Designing a minibinder for 3-hydroxyacyl-[acyl-carrier-protein] dehydratase

The target is a bacterial 3-hydroxyacyl-[acyl-carrier-protein] dehydratase.

Target sequence: MTLVSENIFEVKDLQQQGGQITATLRLVEDNPILNGHFPGQSVVPGACMLDLVKTVIGDALSINIQLKTAGNIKFMQMVTPADADELNLKITHKPIEAGFISLNATILKAETACFKLQAVFAIL

Starting binder sequence: MSYEELEKLAEKSIGKLREGKVKRIRVRMSEEDLREFFNIMLRLMSGPDEFSLSLDEDERILEIFFGDEDEDEEGEAEEDEKIEVR

In silico complex, binder last:
């Protein structure tokens, strides 16, 4: 299973049950993206977190998806190499009409949310 | 629009929101430009900036606002800004 591609996250312990997906995330600390446009500070860009959610839900459900609406995307705490072994992902999803999925995703550092997404994706 | 033009627009938009000059920015552009602009916005955004994005691909609208969207603040120097690109 190749859940780690151009994303800087490695997905482990993926479990899926009844519209819920959980996983443990490991930050790939030597990824050049962490040293890119943030001089003197290594932080995970928000795009990487959204891409992670898309990759996980697409792979778990074996579908190709495209973001149609994002009701809210919140970036609540920085994610840095110091957090590499403390990250968890939780996705709750459900079909809302033919060809669409509603989801809520949270990335947590321990018990504290770092990223939240409320979105609708189209199944392509 | 070129990538450089979209990047400058994204940087300017985030700056206005951070400085409190505007409360919300609404952008309408072609589907291809909007998708690229959205990705640029995400690359420029990181915690602890608690801002929210609302994307509607069908209407080709992206709205960006800082904090929770509850109510207007006093002063009203912070108005909505609309940006439209063909």
């Amino acid at each position: 299973m190749t859940l780690v591609s151009e994303n800087i996250f490695e997905v482990k312990d993926l479990q899926q049950q009844g519209g819920q997906i959980t996983a443990t995330l490991r930050l790939v600390e030597d990824n050049p993206i962490l040293n890119g446009h943030f001089p003197g500070q290594s932080v995970v860009p928000g795009a990487c977190m959204l891409d992670l959610v898309k990759t996980v839900i697409g792979d778990a459900l074996s579908i190709n998806i495209q973001l149609k609406t994002a009701g809210n995307i919140k970036f609540m705490q920085m994610v840095t190499p110091a957090d590499a072994d403390e990250l968890n992902l939780k996705i709750t999803h459900k079909p809302i009409e033919a060809g669409f999925i509603s989801l809520n995703a949270t990335i947590l550092k321990a018990e504290t949310a770092c990223f939240k997404l409320q979105a609708v994706f189209a199944i392509l | 629009m070129s990538y450089e033009e979209l990047e400058k627009l994204a940087e300017k938009s985030i700056g206005k929101l951070r400085e409190g000059k505007v409360k919300r920015i609404r952008v309408r552009m072609s589907e291809e430009d909007l998708r690229e602009f959205f990705n640029i916005m995400l690359r420029l955004m990181s915690g602890p900036d608690e801002f929210s994005l609302s994307l509607d691909e069908d209407e080709r609208i992206l709205e960006i606002f800082f904090g929770d969207e509850d109510e207007d603040e006093e002063g009203e120097a912070e108005e909505d800004e609309k940006i439209e690109v063909r």

The structures and binding effects below are model predictions, and experiments might show something different.

1. Problem: Binder Arg43 grazes target Pro45 and Ala47, Met45 rests on target Phe75, and Phe51 brushes target Ile73 to Phe75. What do R43N, M45L and F51L do? Solution: Predicted binding is improved, and this mutant becomes the parent sequence. Leu45 keeps the Phe75 contact, while binder Asn43 and Ser46 hydrogen-bond to the target backbone at Ala47 and Gly46 respectively. Binder Leu42 also packs more widely, suggesting a closer-fitting helix.

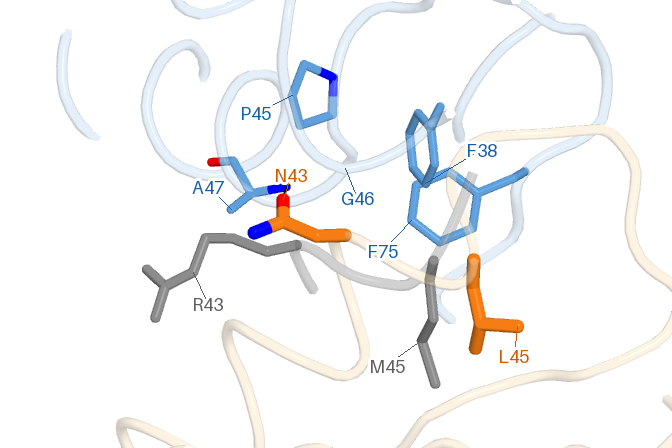
R43N and M45L near target Gly46, Ala47 and Phe75, with old side chains gray, new ones orange and target residues blue. Throughout, dashed lines are the polar contacts of just the one model drawn; some don't hold up in repeat predictions, and the text doesn't count them.

2. Problem: Binder Leu55 forms a backbone hydrogen bond with target Ala70, Asn39 and Asp68 skim target Ala47 and Lys74, and Glu11 has no steady contact. How do E11R, N39R, L55A and D68Q fare? Solution: The modelled interaction gets weaker, so the parent sequence stays. Ala55 keeps the backbone bond and Arg39 gains a salt bridge to target Asp51, but binder Ser46 loses its hydrogen bond. Alanine may be too small at position 55.

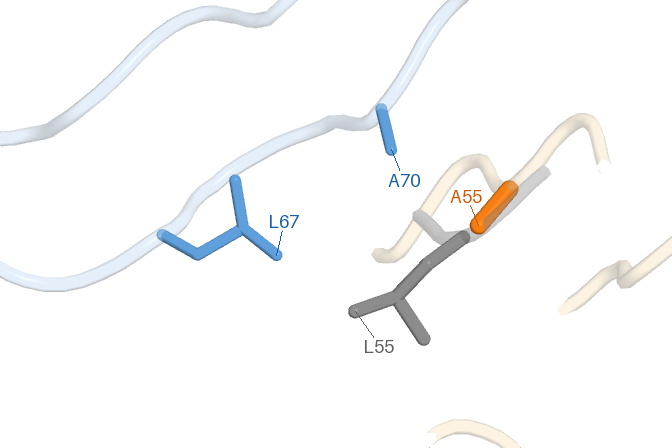
L55A beside target Leu67 and Ala70.

3. Problem: Binder Leu42 lies against target Gly46, Ala47, Ile73 and Phe75, and Leu53 against target Ile73. Asp58 forms a salt bridge with target Lys68, and Glu69 grazes target Asn72. What follows from L42V, L53S, D58Y and E69Y? Solution: This is a much poorer predicted binder and is dropped. It cannot be placed reliably on the target, perhaps because it sacrifices both hydrophobic bulk and a charge pair.

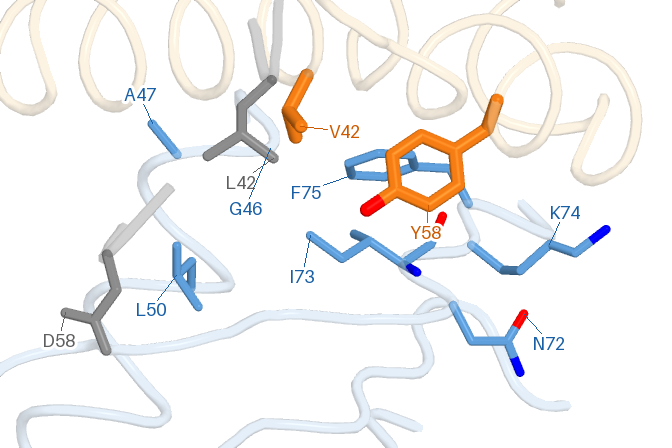
L42V and D58Y laid onto the parent's pose, with target Ala47, Leu50, Ile73 and Phe75.

4. Problem: Binder Leu45 rests on target Phe75, while Asp49 and Glu57 make backbone hydrogen bonds to target Phe75 and Lys68. What do L45A, D49A and E57P change? Solution: The mutations are predicted to be tolerated, but are not kept. Both backbone bonds disappear, yet Ala45 still reaches Phe75 and Pro57 packs against target Lys68 and Thr69, which may compensate.

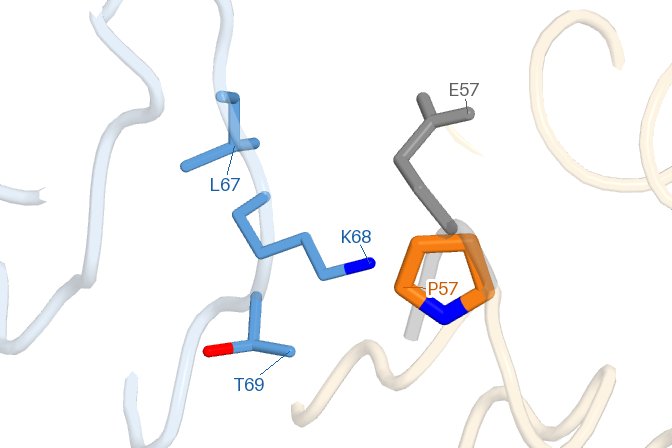
E57P beside target Leu67, Lys68 and Thr69.

5. Problem: Binder Gly47 lightly contacts target Phe75 and Met78, and Ser54 skims target Ala70 and Gly71. What happens with G47V and S54W? Solution: Predicted binding is essentially unchanged, and the parent sequence stays. Val47 meets target Phe38 and Met78, and Trp54 covers Gly71. Losing the backbone bond between binder Leu53 and target Ile73 may offset this packing.

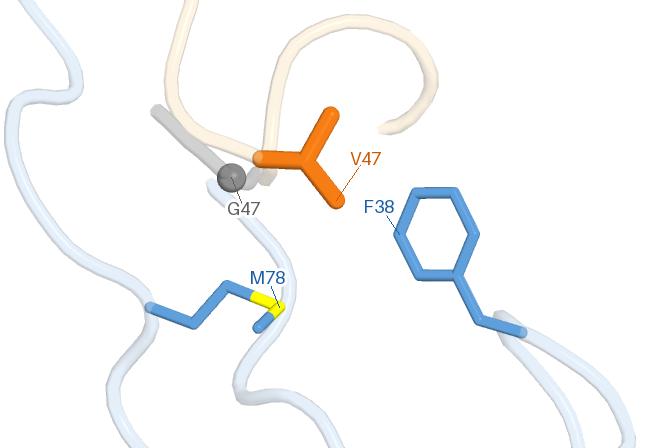
G47V with target Phe38 and Met78.

6. Problem: Binder Asn39 grazes target Ala47, Leu42 sits among target Gly46, Ala47, Ile73 and Phe75, and Asp58 pairs with target Lys68. How do N39Q, L42Y and D58E fare? Solution: Predicted binding is reduced, and the mutant is set aside. No dependable pose emerges. Tyrosine may be too large or polar for the leucine's site, though its effect is not isolated.

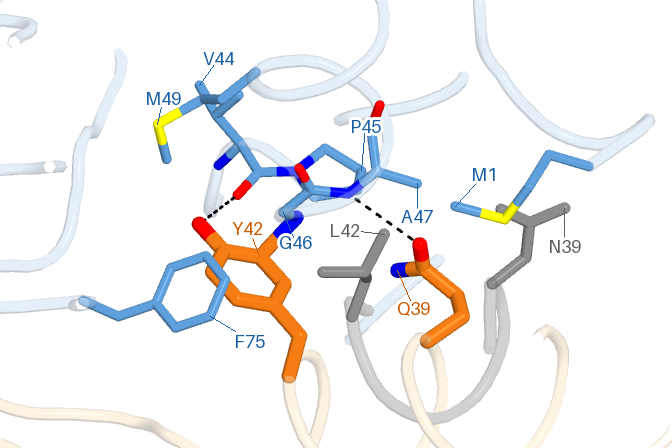
L42Y and N39Q near target Gly46, Ala47, Met49 and Phe75.

7. Problem: Binder Asn43 bonds to the backbone of target Ala47, Asp58 pairs with target Lys68, and Glu11 has no steady partner. What do E11Q, N43W and D58Y do? Solution: They are predicted to be severely damaging and are discarded. The binder's placement becomes uncertain, plausibly because bulky rings cannot reproduce the two polar contacts.

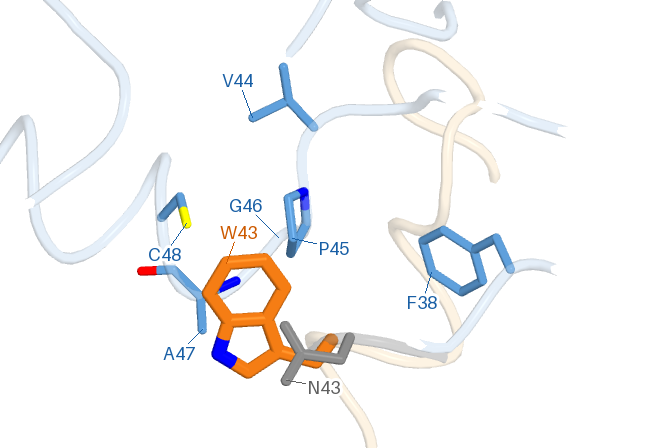
N43W laid onto the parent's pose near target Pro45, Gly46 and Ala47.

8. Problem: Binder Pro48, in a loop, leans on target Gln77 and Met78. What is the effect of P48F? Solution: The mutant is a better predicted binder and becomes the parent sequence. Phe48 only brushes target Phe75, but binder Asp49 now meets target Met76, and Ser54 meets target Gly71. The benefit may be indirect, with removal of proline letting the loop settle differently.

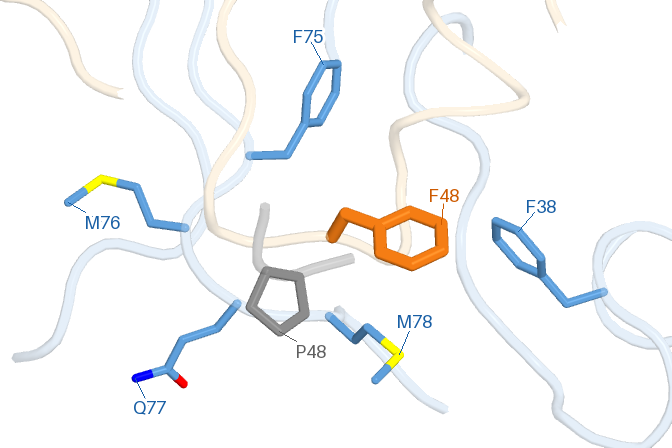
P48F with target Phe75, Met76, Gln77 and Met78.

9. Problem: Binder Leu55, in a strand, touches target Leu67 and shares a backbone bond with target Ala70. What does L55I do? Solution: The modelled interaction gets stronger, and the mutation is kept. Ile55 retains the bond and shifts its packing to Ala70. Isoleucine probably suits a strand better while preserving leucine's hydrophobic bulk.

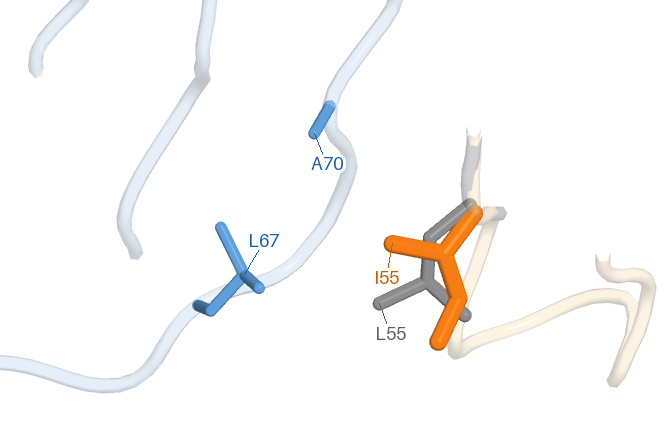
L55I beside target Leu67 and Ala70.

10. Problem: Binder Leu45, Ser54 and Asp56 rest on target Phe75, Gly71 and Thr69 respectively, and Leu51 skims target Ile73 to Phe75. What follows from L45N, L51E, S54V and D56P? Solution: Predicted binding is sharply reduced, so the parent sequence stays. No reliable pose is found. Proline may disrupt the strand, and polar replacements for two leucines may loosen hydrophobic packing.

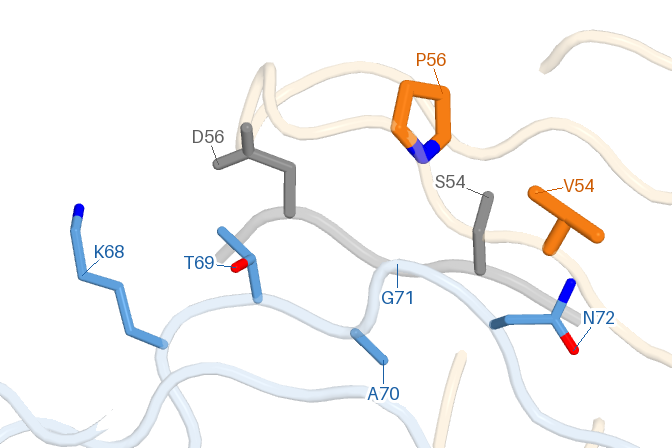
S54V and D56P along target Lys68 to Asn72.

11. Problem: Binder Leu53 packs against target Ile73 and bonds to its backbone, while Asp58 pairs with target Lys68. How do L53F and D58S fare? Solution: The mutant is a far poorer predicted binder and is dropped. Phe53 also reaches target Phe75, and new backbone bonds form there, but the salt bridge disappears and binder Leu42 and Asn43 lose contacts. The missing charge, crowding by the ring, or both could be responsible.

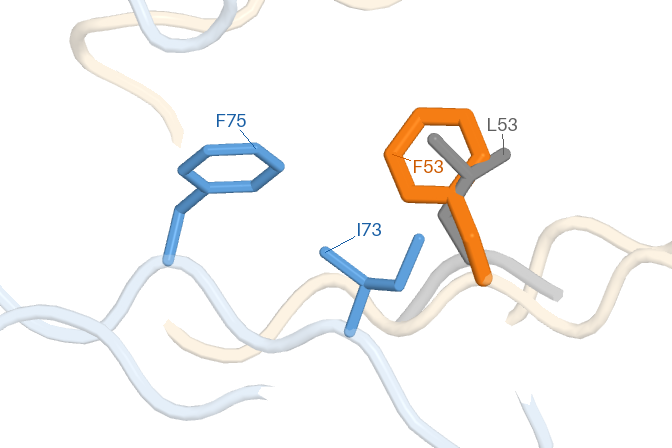
L53F with target Ile73 and Phe75.

12. Problem: Binder Asp49 has a backbone bond to target Phe75 and touches target Met76, whereas binder Ile25, Leu34 and Asp80 lack steady target contacts. What do I25V, L34Y, D49E and D80Y do? Solution: Together they are predicted to be advantageous, and all enter the parent sequence. Glu49 keeps the Met76 contact without the bond, and the other three still have no steady partner. Binder Ile55 and Glu57 gain packing against target Leu67, but the contacts do not reveal which mutation helps.

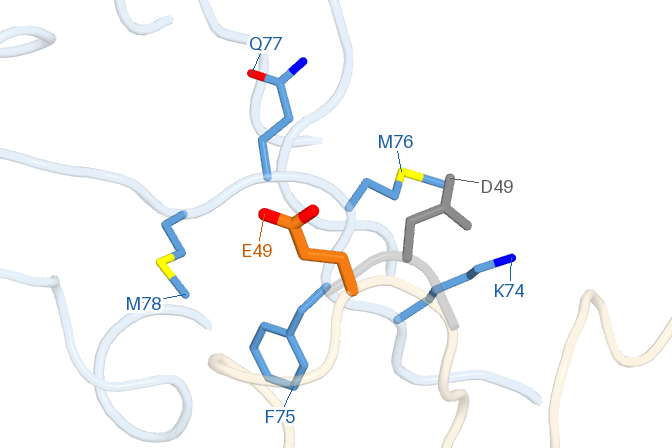
D49E near target Phe75, Met76 and Met78.

13. Problem: Binder Asn43 bonds to the target backbone at Gly46 and Ala47, Leu53 pairs with target Ile73, and Ile55 contacts target Leu67, Thr69 and Ala70. What happens with N43D, L53I and I55F? Solution: The modelled interaction gets much weaker, and nothing is kept. The strand's backbone bonds survive, but Asp43 makes neither of asparagine's hydrogen bonds. This site may need a neutral amide, although the strand mutations could contribute.

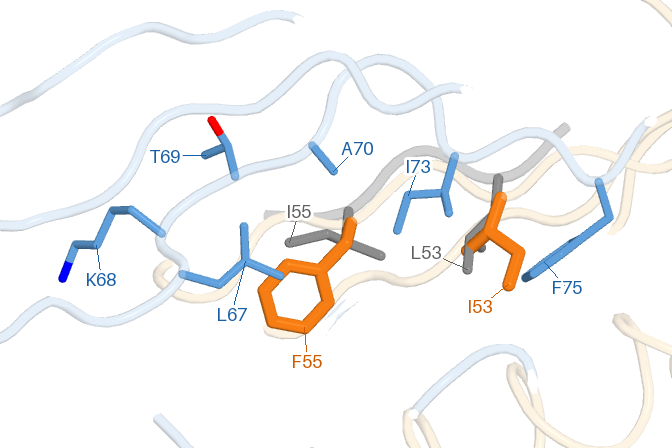
I55F and L53I with target Leu67, Thr69, Ala70 and Ile73.

14. Problem: Binder Glu50 and Gly67 both graze target Lys74. What is the effect of E50G and G67V? Solution: Predicted binding is improved, giving a new parent sequence. Gly50 forms a backbone bond with target Phe75, Val67 packs against Lys74, and binder Ser46 gains a bond to target Val44. Glycine may let the strand pairing extend, while valine may cover the lysine's hydrocarbon stem.

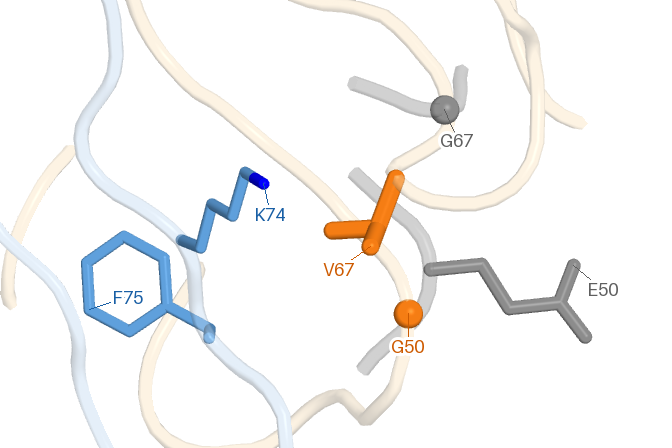
G67V and E50G beside target Lys74 and Phe75.

15. Problem: Along the binder strand, Leu51, Ser52, Leu53 and Ile55 hydrogen-bond to target Phe75, Asn72, Ile73 and Ala70 respectively. How do L51R, S52N, L53I and I55M fare? Solution: They are predicted to be highly damaging and are discarded. The backbone bonds persist, but Asn52 trades serine's hydrogen bond for packing, and binder Ser46, Phe65 and Val67 lose contacts. Strand pairing alone seems insufficient without well-fitting side chains.

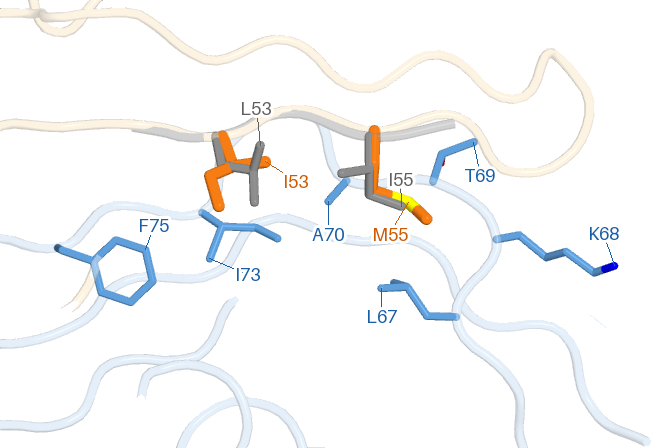
I55M and L53I with target Leu67, Ala70, Ile73 and Phe75.

16. Problem: Binder Arg86, at the chain's end, has no steady target contact. What does R86N do? Solution: Predicted binding is about the same, and the parent sequence stays. Asn86 also lacks a partner, which probably explains the result.

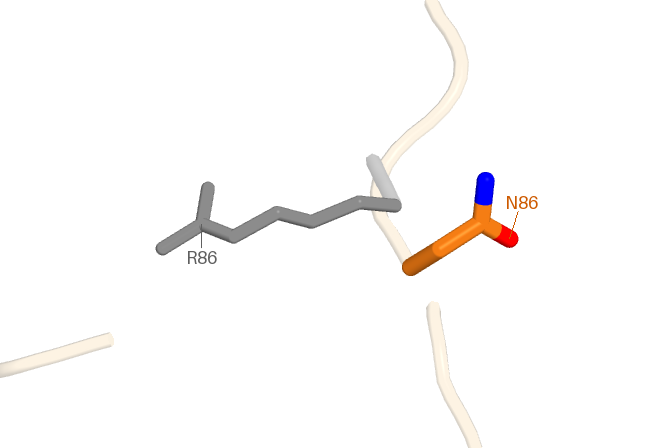
R86N, with no target residue close enough to draw.

17. Problem: Binder Leu42 sits against target Gly46, Ala47, Leu50 and Ile73. Binder Leu51, Ile55 and Glu57 make backbone bonds to target Phe75, Ala70 and Lys68, with Ile55 and Glu57 also touching target Leu67. What follows from L42W, L51S, I55V and E57A? Solution: Predicted binding is greatly reduced, and the mutant is dropped. Trp42 reaches target Phe75 and Phe115, but Val55 loses its packing, Ala57 leaves Leu67, and binder Phe38 and Ser46 lose contacts. Tryptophan may displace the helix while the smaller residues leave gaps.

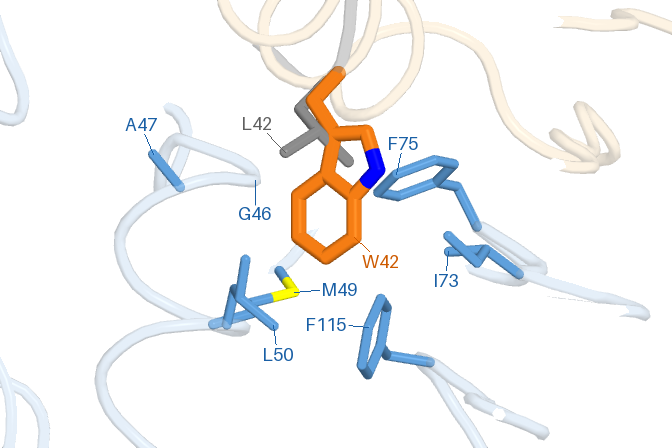
L42W among target Leu50, Ile73, Phe75 and Phe115.

The best design is mutant 14, a far better predicted binder than the start, with a confidently modelled interface. It carries I25V, L34Y, R43N, M45L, P48F, D49E, E50G, F51L, L55I, G67V and D80Y.

Final binder sequence: MSYEELEKLAEKSIGKLREGKVKRVRVRMSEEDYREFFNIMLNLLSGFEGLSLSIDEDERILEIFFVDEDEDEEGEAEEYEKIEVR

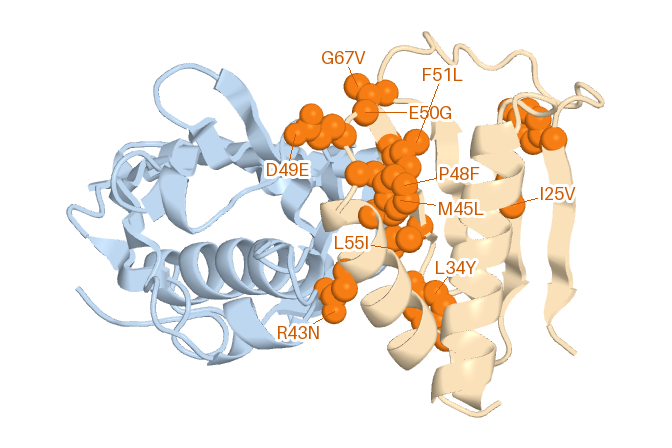
The final complex, with the target pale blue, the binder pale orange and side chains that differ from the start as orange spheres.

The predictions favor a binder strand that pairs with the target backbone from Lys68 to Phe75, with binder Leu53 against target Ile73 and Ile55 against target Leu67, Thr69 and Ala70. Beside it, they favor a helix whose Phe38, Leu42 and Leu45 cover the hydrophobic patch of target Leu50, Ile73 and Phe75. Small neutral polar side chains, binder Asn43 and Ser46, bond to the target backbone around Gly46.

At the edges, the favored binder has an acidic Asp58 for target Lys68, a small polar Ser52 for target Asn72, a hydrophobic Val67 for target Lys74, and Phe48, Glu49 and Gly50 leading into the strand. Only P48F and L55I show predicted gains in isolation.

The predictions disfavor resizing binder Leu42, replacing Asn43, Leu53 or Asp58, shrinking position 55, and making position 51 polar, although each warning comes from combined mutations. Extra contacts from a large aromatic ring do not by themselves improve predicted binding.